The binder covers a β-sheet face of a pyridoxamine 5'-phosphate oxidase family protein from a Chitinophagaceae bacterium, a surface where aromatic and aliphatic side chains lie among small polar ones, bordered by loops.

Target sequence: MPAIKSNPVRGSLNSMRDMILSSATPLFTSSLTKRPVPMKPHGDSLVEPDGSILFFVDGCVLSRVDGRTHRAQLFYANGRETSYLSVTGNVELVNDPDTIRGCRNRQTVAGAIADTDVLVKVTPVTAFCWNTRTGELVPLIKPAG

Starting minibinder, 94 residues: MEEEELLAELAEIKKKIPKRNPANKEIYREFSEILDEIEDEEESSIEDFADYFERLLELANSFAEIVANSDDPEDKEIFNLMMALLKILAARLQ

Backbone model:
């Protein structure tokens, strides 16, 4: 196991961000939704400097909000389909109106986000990317410890 | 993807899974079970494919740390097959 000791975050987070932003087929699954059915985020996904991933989803698919930490899995295929990114993390619904407004304003397409869409934030716990051509697996984020 | 193409790809994947007692036999067994379940269903629903996808992704995530630290090329080969199946399932969910 490579020892990414105190701060793997900068180089690894940039790689993760690039893959997320270039992905044509993001899929999100979580216990936060009515069904464990993978879904596509609406509009642009936003990646914060700390690695948090924010995106809007159809609010109709959410079954409960109970303040507990929920798990999420994100799967991304790069557009050329030889690289994949898997992210697991803790997911929460974002209720802060200022944050929601800021994320709406950062969308590249006006009107991409419906009034009924809700903002979700995933805080990554693990992430790896993998290239099917080379067989190279690169851990990007590891659990603390 | 047509059902015939899916079954052909599953058959190719299944042929490559080691049949002897691999070091990570529980991982290999769970992967084989998912493949068998997909093959056994005459016509899987979108909900069935979603279930297979979630289970396989969770399995791949748990295996990734092992593969990253493994000297066994067989582990990497199985991981490649898992990711190939995830791609197939993801396409069905689009």

All structures here are models, and all effects on binding are computed from them rather than measured. The binder lays helices 3 and 4 across the sheet, from the target's Leu27, Pro38 and Phe75 to its Phe128, Trp130 and Leu137. Each variant is built on the best design so far, the baseline.

K87A shortens a helix 4 lysine that rests against the target's Tyr84. Predicted binding is improved, and this becomes the baseline. Alanine still touches Tyr84, and the binder's Glu54 gains contact with the target's Thr29. A methyl group may supply the useful packing without the cost of confining a long, charged chain.

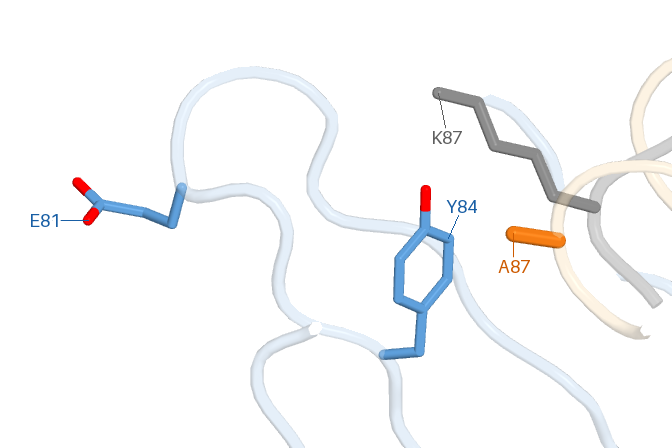
K87A beside Glu81 and Tyr84, with the old side chain gray, the new one orange and target residues blue. Throughout, dashed lines are the polar contacts of just the one model drawn; the discussion ignores those that don't recur across predictions.

E58I replaces a helix 3 glutamate that only grazes the target's Gln73. The variant ranks lower. Isoleucine makes no better contact, so it probably leaves a hydrophobic group exposed where a charge was comfortable.

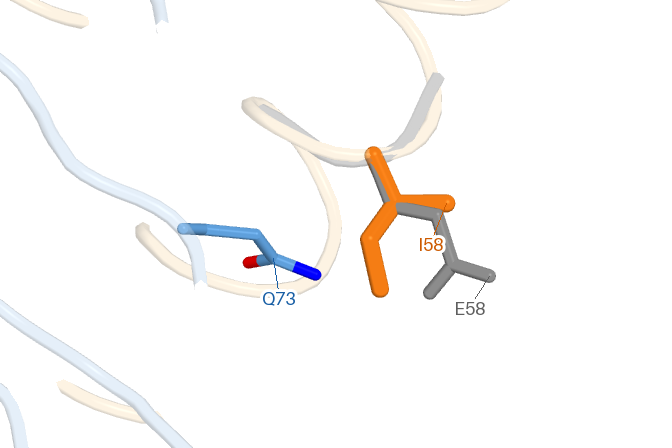
E58I near the target's Gln73.

L57F/E58P/F79K changes that glutamate along with Leu57 of helix 3, which lies against the target's Gln73 and Phe75, and Phe79 of helix 4, which meets its Phe128 and Leu137. Predicted binding is sharply reduced, and the binder cannot be placed reliably. Proline within a helix is a natural suspect, though its effect is not isolated.

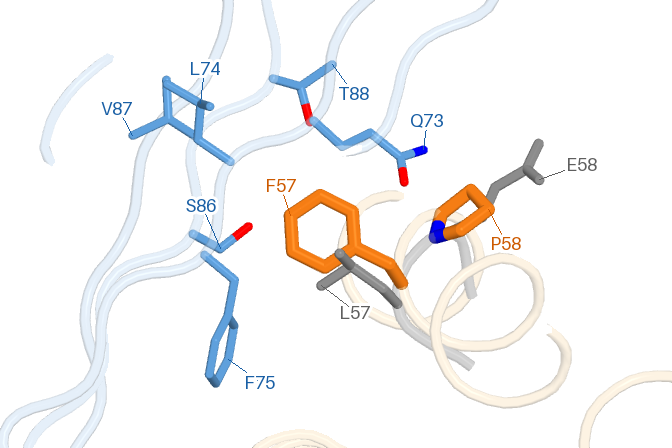
L57F and E58P with the target's Gln73, Phe75, Ser86 and Thr88.

A64I/V67A/A90L alters Ala64 and Val67 in helix 3 and Ala90 in helix 4, which touch the target's Phe128, Leu137 and Phe75, respectively. It underperforms badly in silico. No dependable binding mode emerges; perhaps the alanine sites lack room for larger side chains.

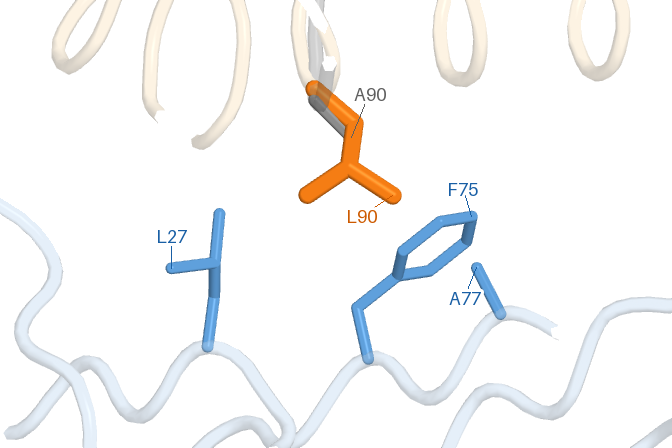
A90L among the target's Leu27, Phe75 and Ala77.

F79T removes the binder's ring from the target's Phe128 and Leu137. The mutation is computed to be unfavorable. Threonine touches the target's Trp130 instead, which apparently does not repay the lost packing.

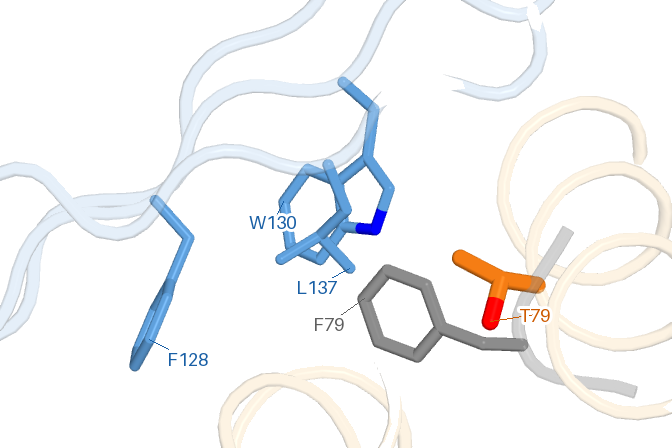
F79T with the target's Phe128, Trp130 and Leu137.

L57R/A60W/A90V enlarges Leu57 and Ala90, both on the target's Phe75, and Ala60 of helix 3, which brushes its Phe128. The variant ranks far lower. The binder shifts: Arg57 hydrogen-bonds to the target's Gln73, Trp60 meets its Phe75 and Ser86, and Val90 meets its Leu27. The binder's Asn61 loses its hydrogen bond to Ser86 and its Ala64 leaves Phe128, suggesting that the added bulk unseats the helices.

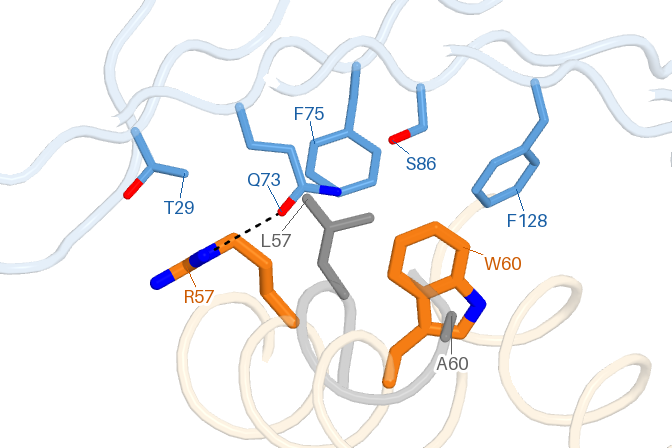
L57R and A60W with the target's Thr29, Gln73, Phe75, Ser86 and Phe128.

F79S puts serine in place of the phenylalanine lying on the target's Phe128 and Leu137. Predicted binding is essentially unchanged, and the baseline keeps Phe79. Serine hydrogen-bonds to the target's Trp130, and the binder's Asn80 to the backbone of the target's Gly135. These bonds, not seen with threonine, may offset the missing ring.

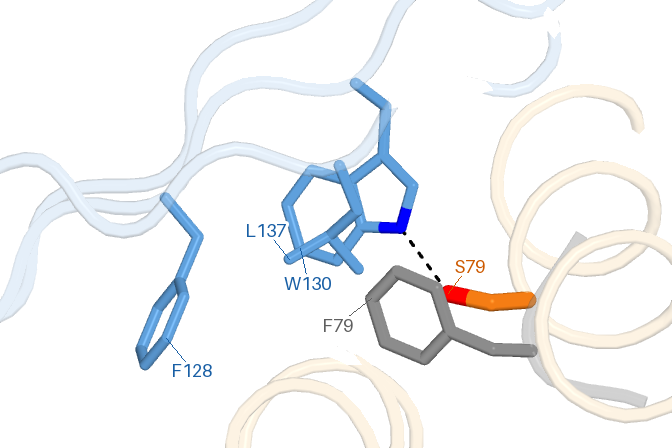
F79S with the target's Phe128, Trp130 and Leu137.

Q94I changes the binder's C-terminal glutamine, which touches the target's Thr25 and hydrogen-bonds through its own backbone to the target's Lys40. This is predicted to destabilize the complex greatly. Isoleucine stays on Thr25, but the hydrogen bond disappears and the binder's Ala90 leaves the target's Phe75. A β-branched residue may seat the end of helix 4 differently.

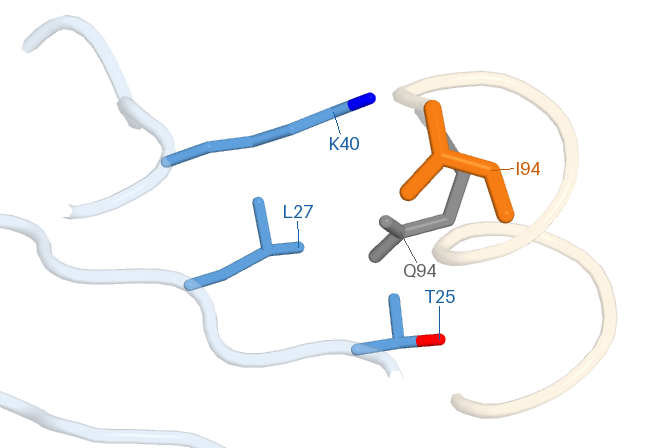
Q94I beside the target's Thr25, Leu27 and Lys40.

E54K/E58L/M83L replaces the helix 3 glutamates next to the target's Thr29 and Gln73, plus a helix 4 methionine on its Phe128 and Trp130. The combination is computed to be highly unfavorable. With no trustworthy model of the complex, contacts cannot explain why; altered charge and loss of methionine's flexibility are both plausible.

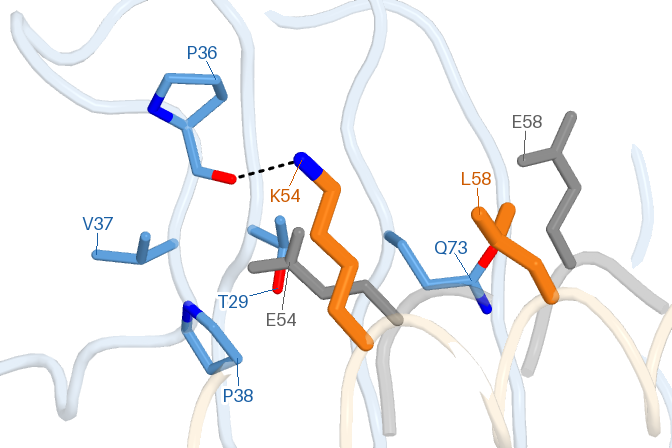
E54K and E58L with the target's Thr29, Pro36, Pro38 and Gln73.

A50K/F53W/L57F enlarges a stripe of helix 3, where Ala50 touches the target's Val37, Phe53 nestles among its Leu27, Pro38 and Phe75, and Leu57 covers its Gln73 and Phe75. Predicted binding is greatly reduced. The binder finds no convincing position, possibly because this stripe is already closely packed.

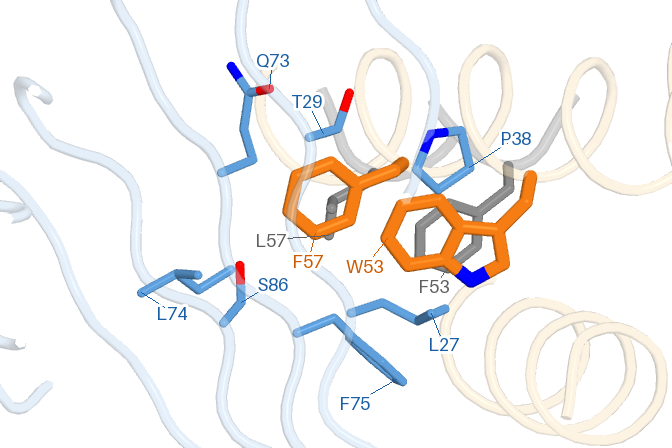
F53W and L57F with the target's Leu27, Pro38, Gln73 and Phe75.

D40N neutralizes a helix 2 aspartate that has no lasting contact with the target. It ranks about level with the baseline and is not kept. Asparagine also stays off the interface, and hydrogen bonds appearing elsewhere bring no evident benefit.

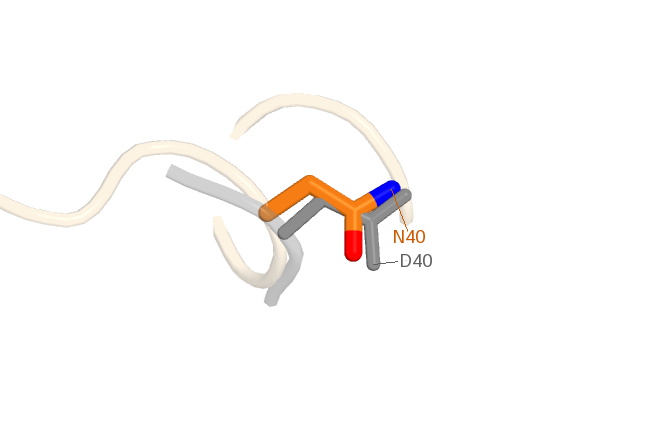
D40N, with no target residue close enough to draw.

L93Y replaces a helix 4 leucine that leans on the target's Pro38. It underperforms in silico. Tyrosine retains Pro38 and adds the target's Leu27, so the contacts alone do not account for the decline.

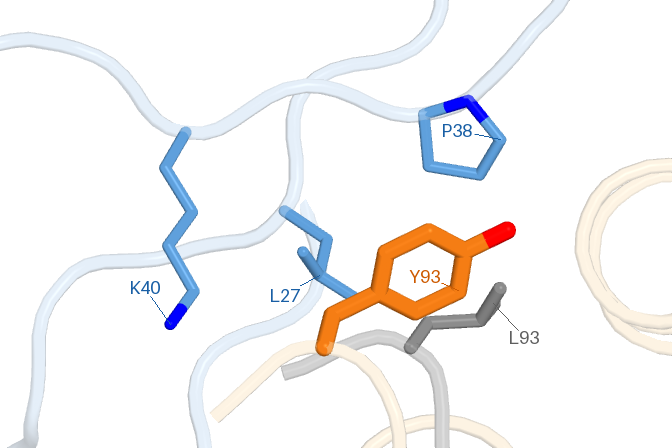
L93Y near the target's Leu27, Pro38 and Lys40.

L57F, now alone, swaps the leucine on the target's Gln73 and Phe75 for an aromatic ring. It is predicted to destabilize the complex. The ring also reaches the target's Leu74 and Ser86, while the binder's Glu54 moves from the target's Thr29 to its Pro36. Touching more residues may come at the price of a poorer fit. The loss is smaller than in either combination containing L57F, so the accompanying mutations probably contributed there.

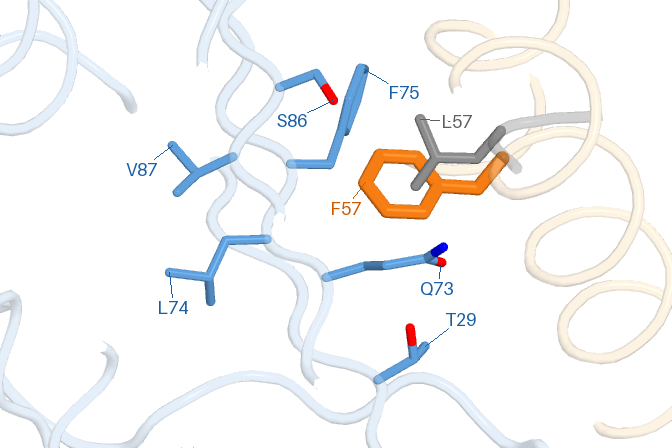
L57F among the target's Gln73, Leu74, Phe75 and Ser86.

A50L/L57R/A60Y changes helix 3 where Ala50 meets the target's Val37, Leu57 its Gln73 and Phe75, and Ala60, faintly, its Phe128. The variant ranks far below the baseline, with its placement uncertain. Crowding, or a charge forced into the interface, could be responsible.

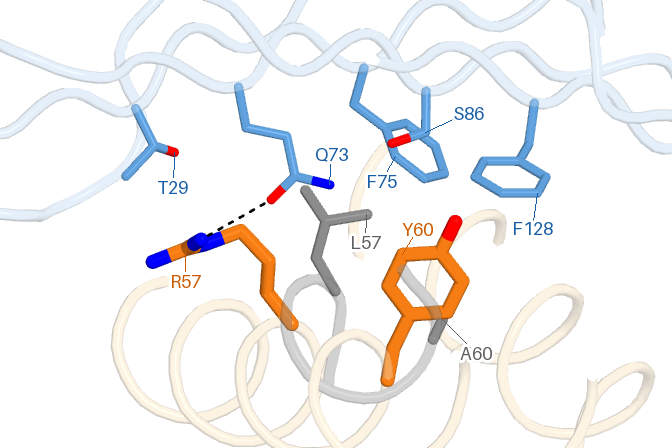
L57R and A60Y with the target's Gln73, Phe75, Ser86 and Phe128.

A87E puts an acid in place of the binder's alanine on the target's Tyr84. Predicted binding is markedly reduced. Glutamate both touches and hydrogen-bonds to Tyr84, yet the binder's Ala90 loses the target's Phe75. Since alanine outranks lysine too, this site seems to disfavor long, charged side chains of either sign.

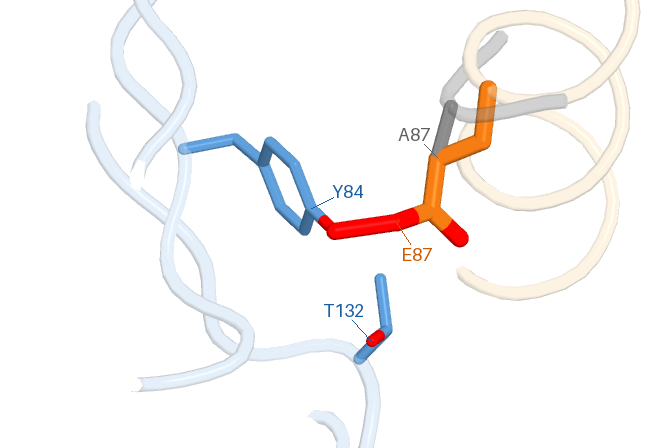
A87E beside the target's Tyr84 and Thr132.

L10A/E77A/N80Q changes Leu10 in helix 1 and Glu77 in helix 4, neither in steady contact with the target, and Asn80 in helix 4, which touches the target's Gly135. It outperforms the baseline in silico and takes its place. Gln80 lies against the target's Trp130. Its extra methylene may provide useful reach, but the alanines could also contribute indirectly.

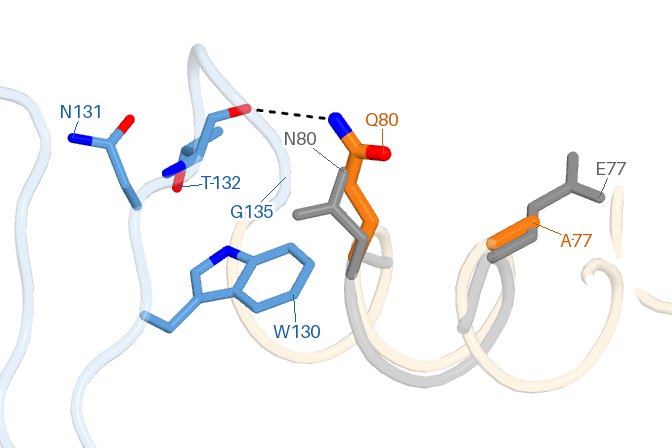
N80Q and E77A with the target's Trp130, Thr132 and Gly135.

E47D/A50L/L57N alters helix 3 at Glu47, now without a persistent partner, Ala50, on the target's Val37 and Pro38, and Leu57, on its Gln73 and Phe75. The set is computed to be strongly unfavorable. Asp47 remains unengaged and Leu50 keeps the same neighbors, while Asn57 hydrogen-bonds to the target's Gln73 and Ser86 but abandons Phe75. The binder's Gln94 also loses its bond to the target's Lys40. The new polar contacts probably fail to make up for these losses.

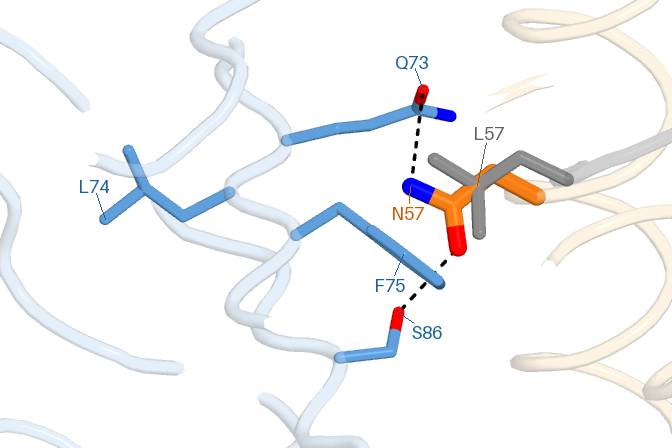
L57N with the target's Gln73, Leu74, Phe75 and Ser86.

The best design is therefore L10A/E77A/N80Q/K87A, which ranks far higher than the start and has a confidently predicted interface.

Final sequence: MEEEELLAEAAEIKKKIPKRNPANKEIYREFSEILDEIEDEEESSIEDFADYFERLLELANSFAEIVANSDDPEDKAIFQLMMALLAILAARLQ

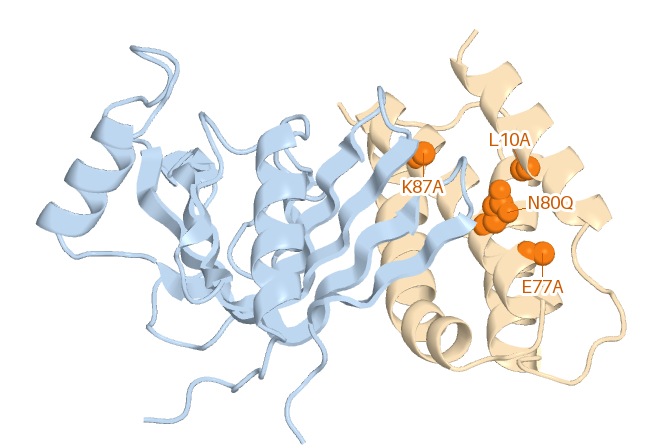
The final complex, with the target pale blue, the binder pale orange and side chains that differ from the start as orange spheres.

For this target, the predictions favor a closely fitted hydrophobic face on helices 3 and 4. The binder's Phe53, Leu57, Leu86 and Ala90 gather around the target's Phe75, with its Ala50 and Leu93 nearby. The binder's Ala64, Val67, Phe79, Gln80 and Met83 cover the target's Phe128, Trp130 and Leu137. Leucine is the best residue tried at binder positions 57 and 93, and alanine at 87, whereas 79 accepts phenylalanine or a hydrogen-bonding serine more readily than threonine.

The favored design also keeps hydrogen bonds from the binder's Asn61 to the target's Ser86, from its Lys76 to the target's Gly135 backbone, and between its Gln94 backbone and the target's Lys40. The predictions argue against long, charged residues at binder position 87 and isoleucine at 58 or 94. They also discourage enlarging the binder's alanines at 50, 60, 64 and 90, although that evidence comes only from combined mutations. Added bulk or an extra hydrogen bond is generally not favored when it displaces existing packing on the sheet.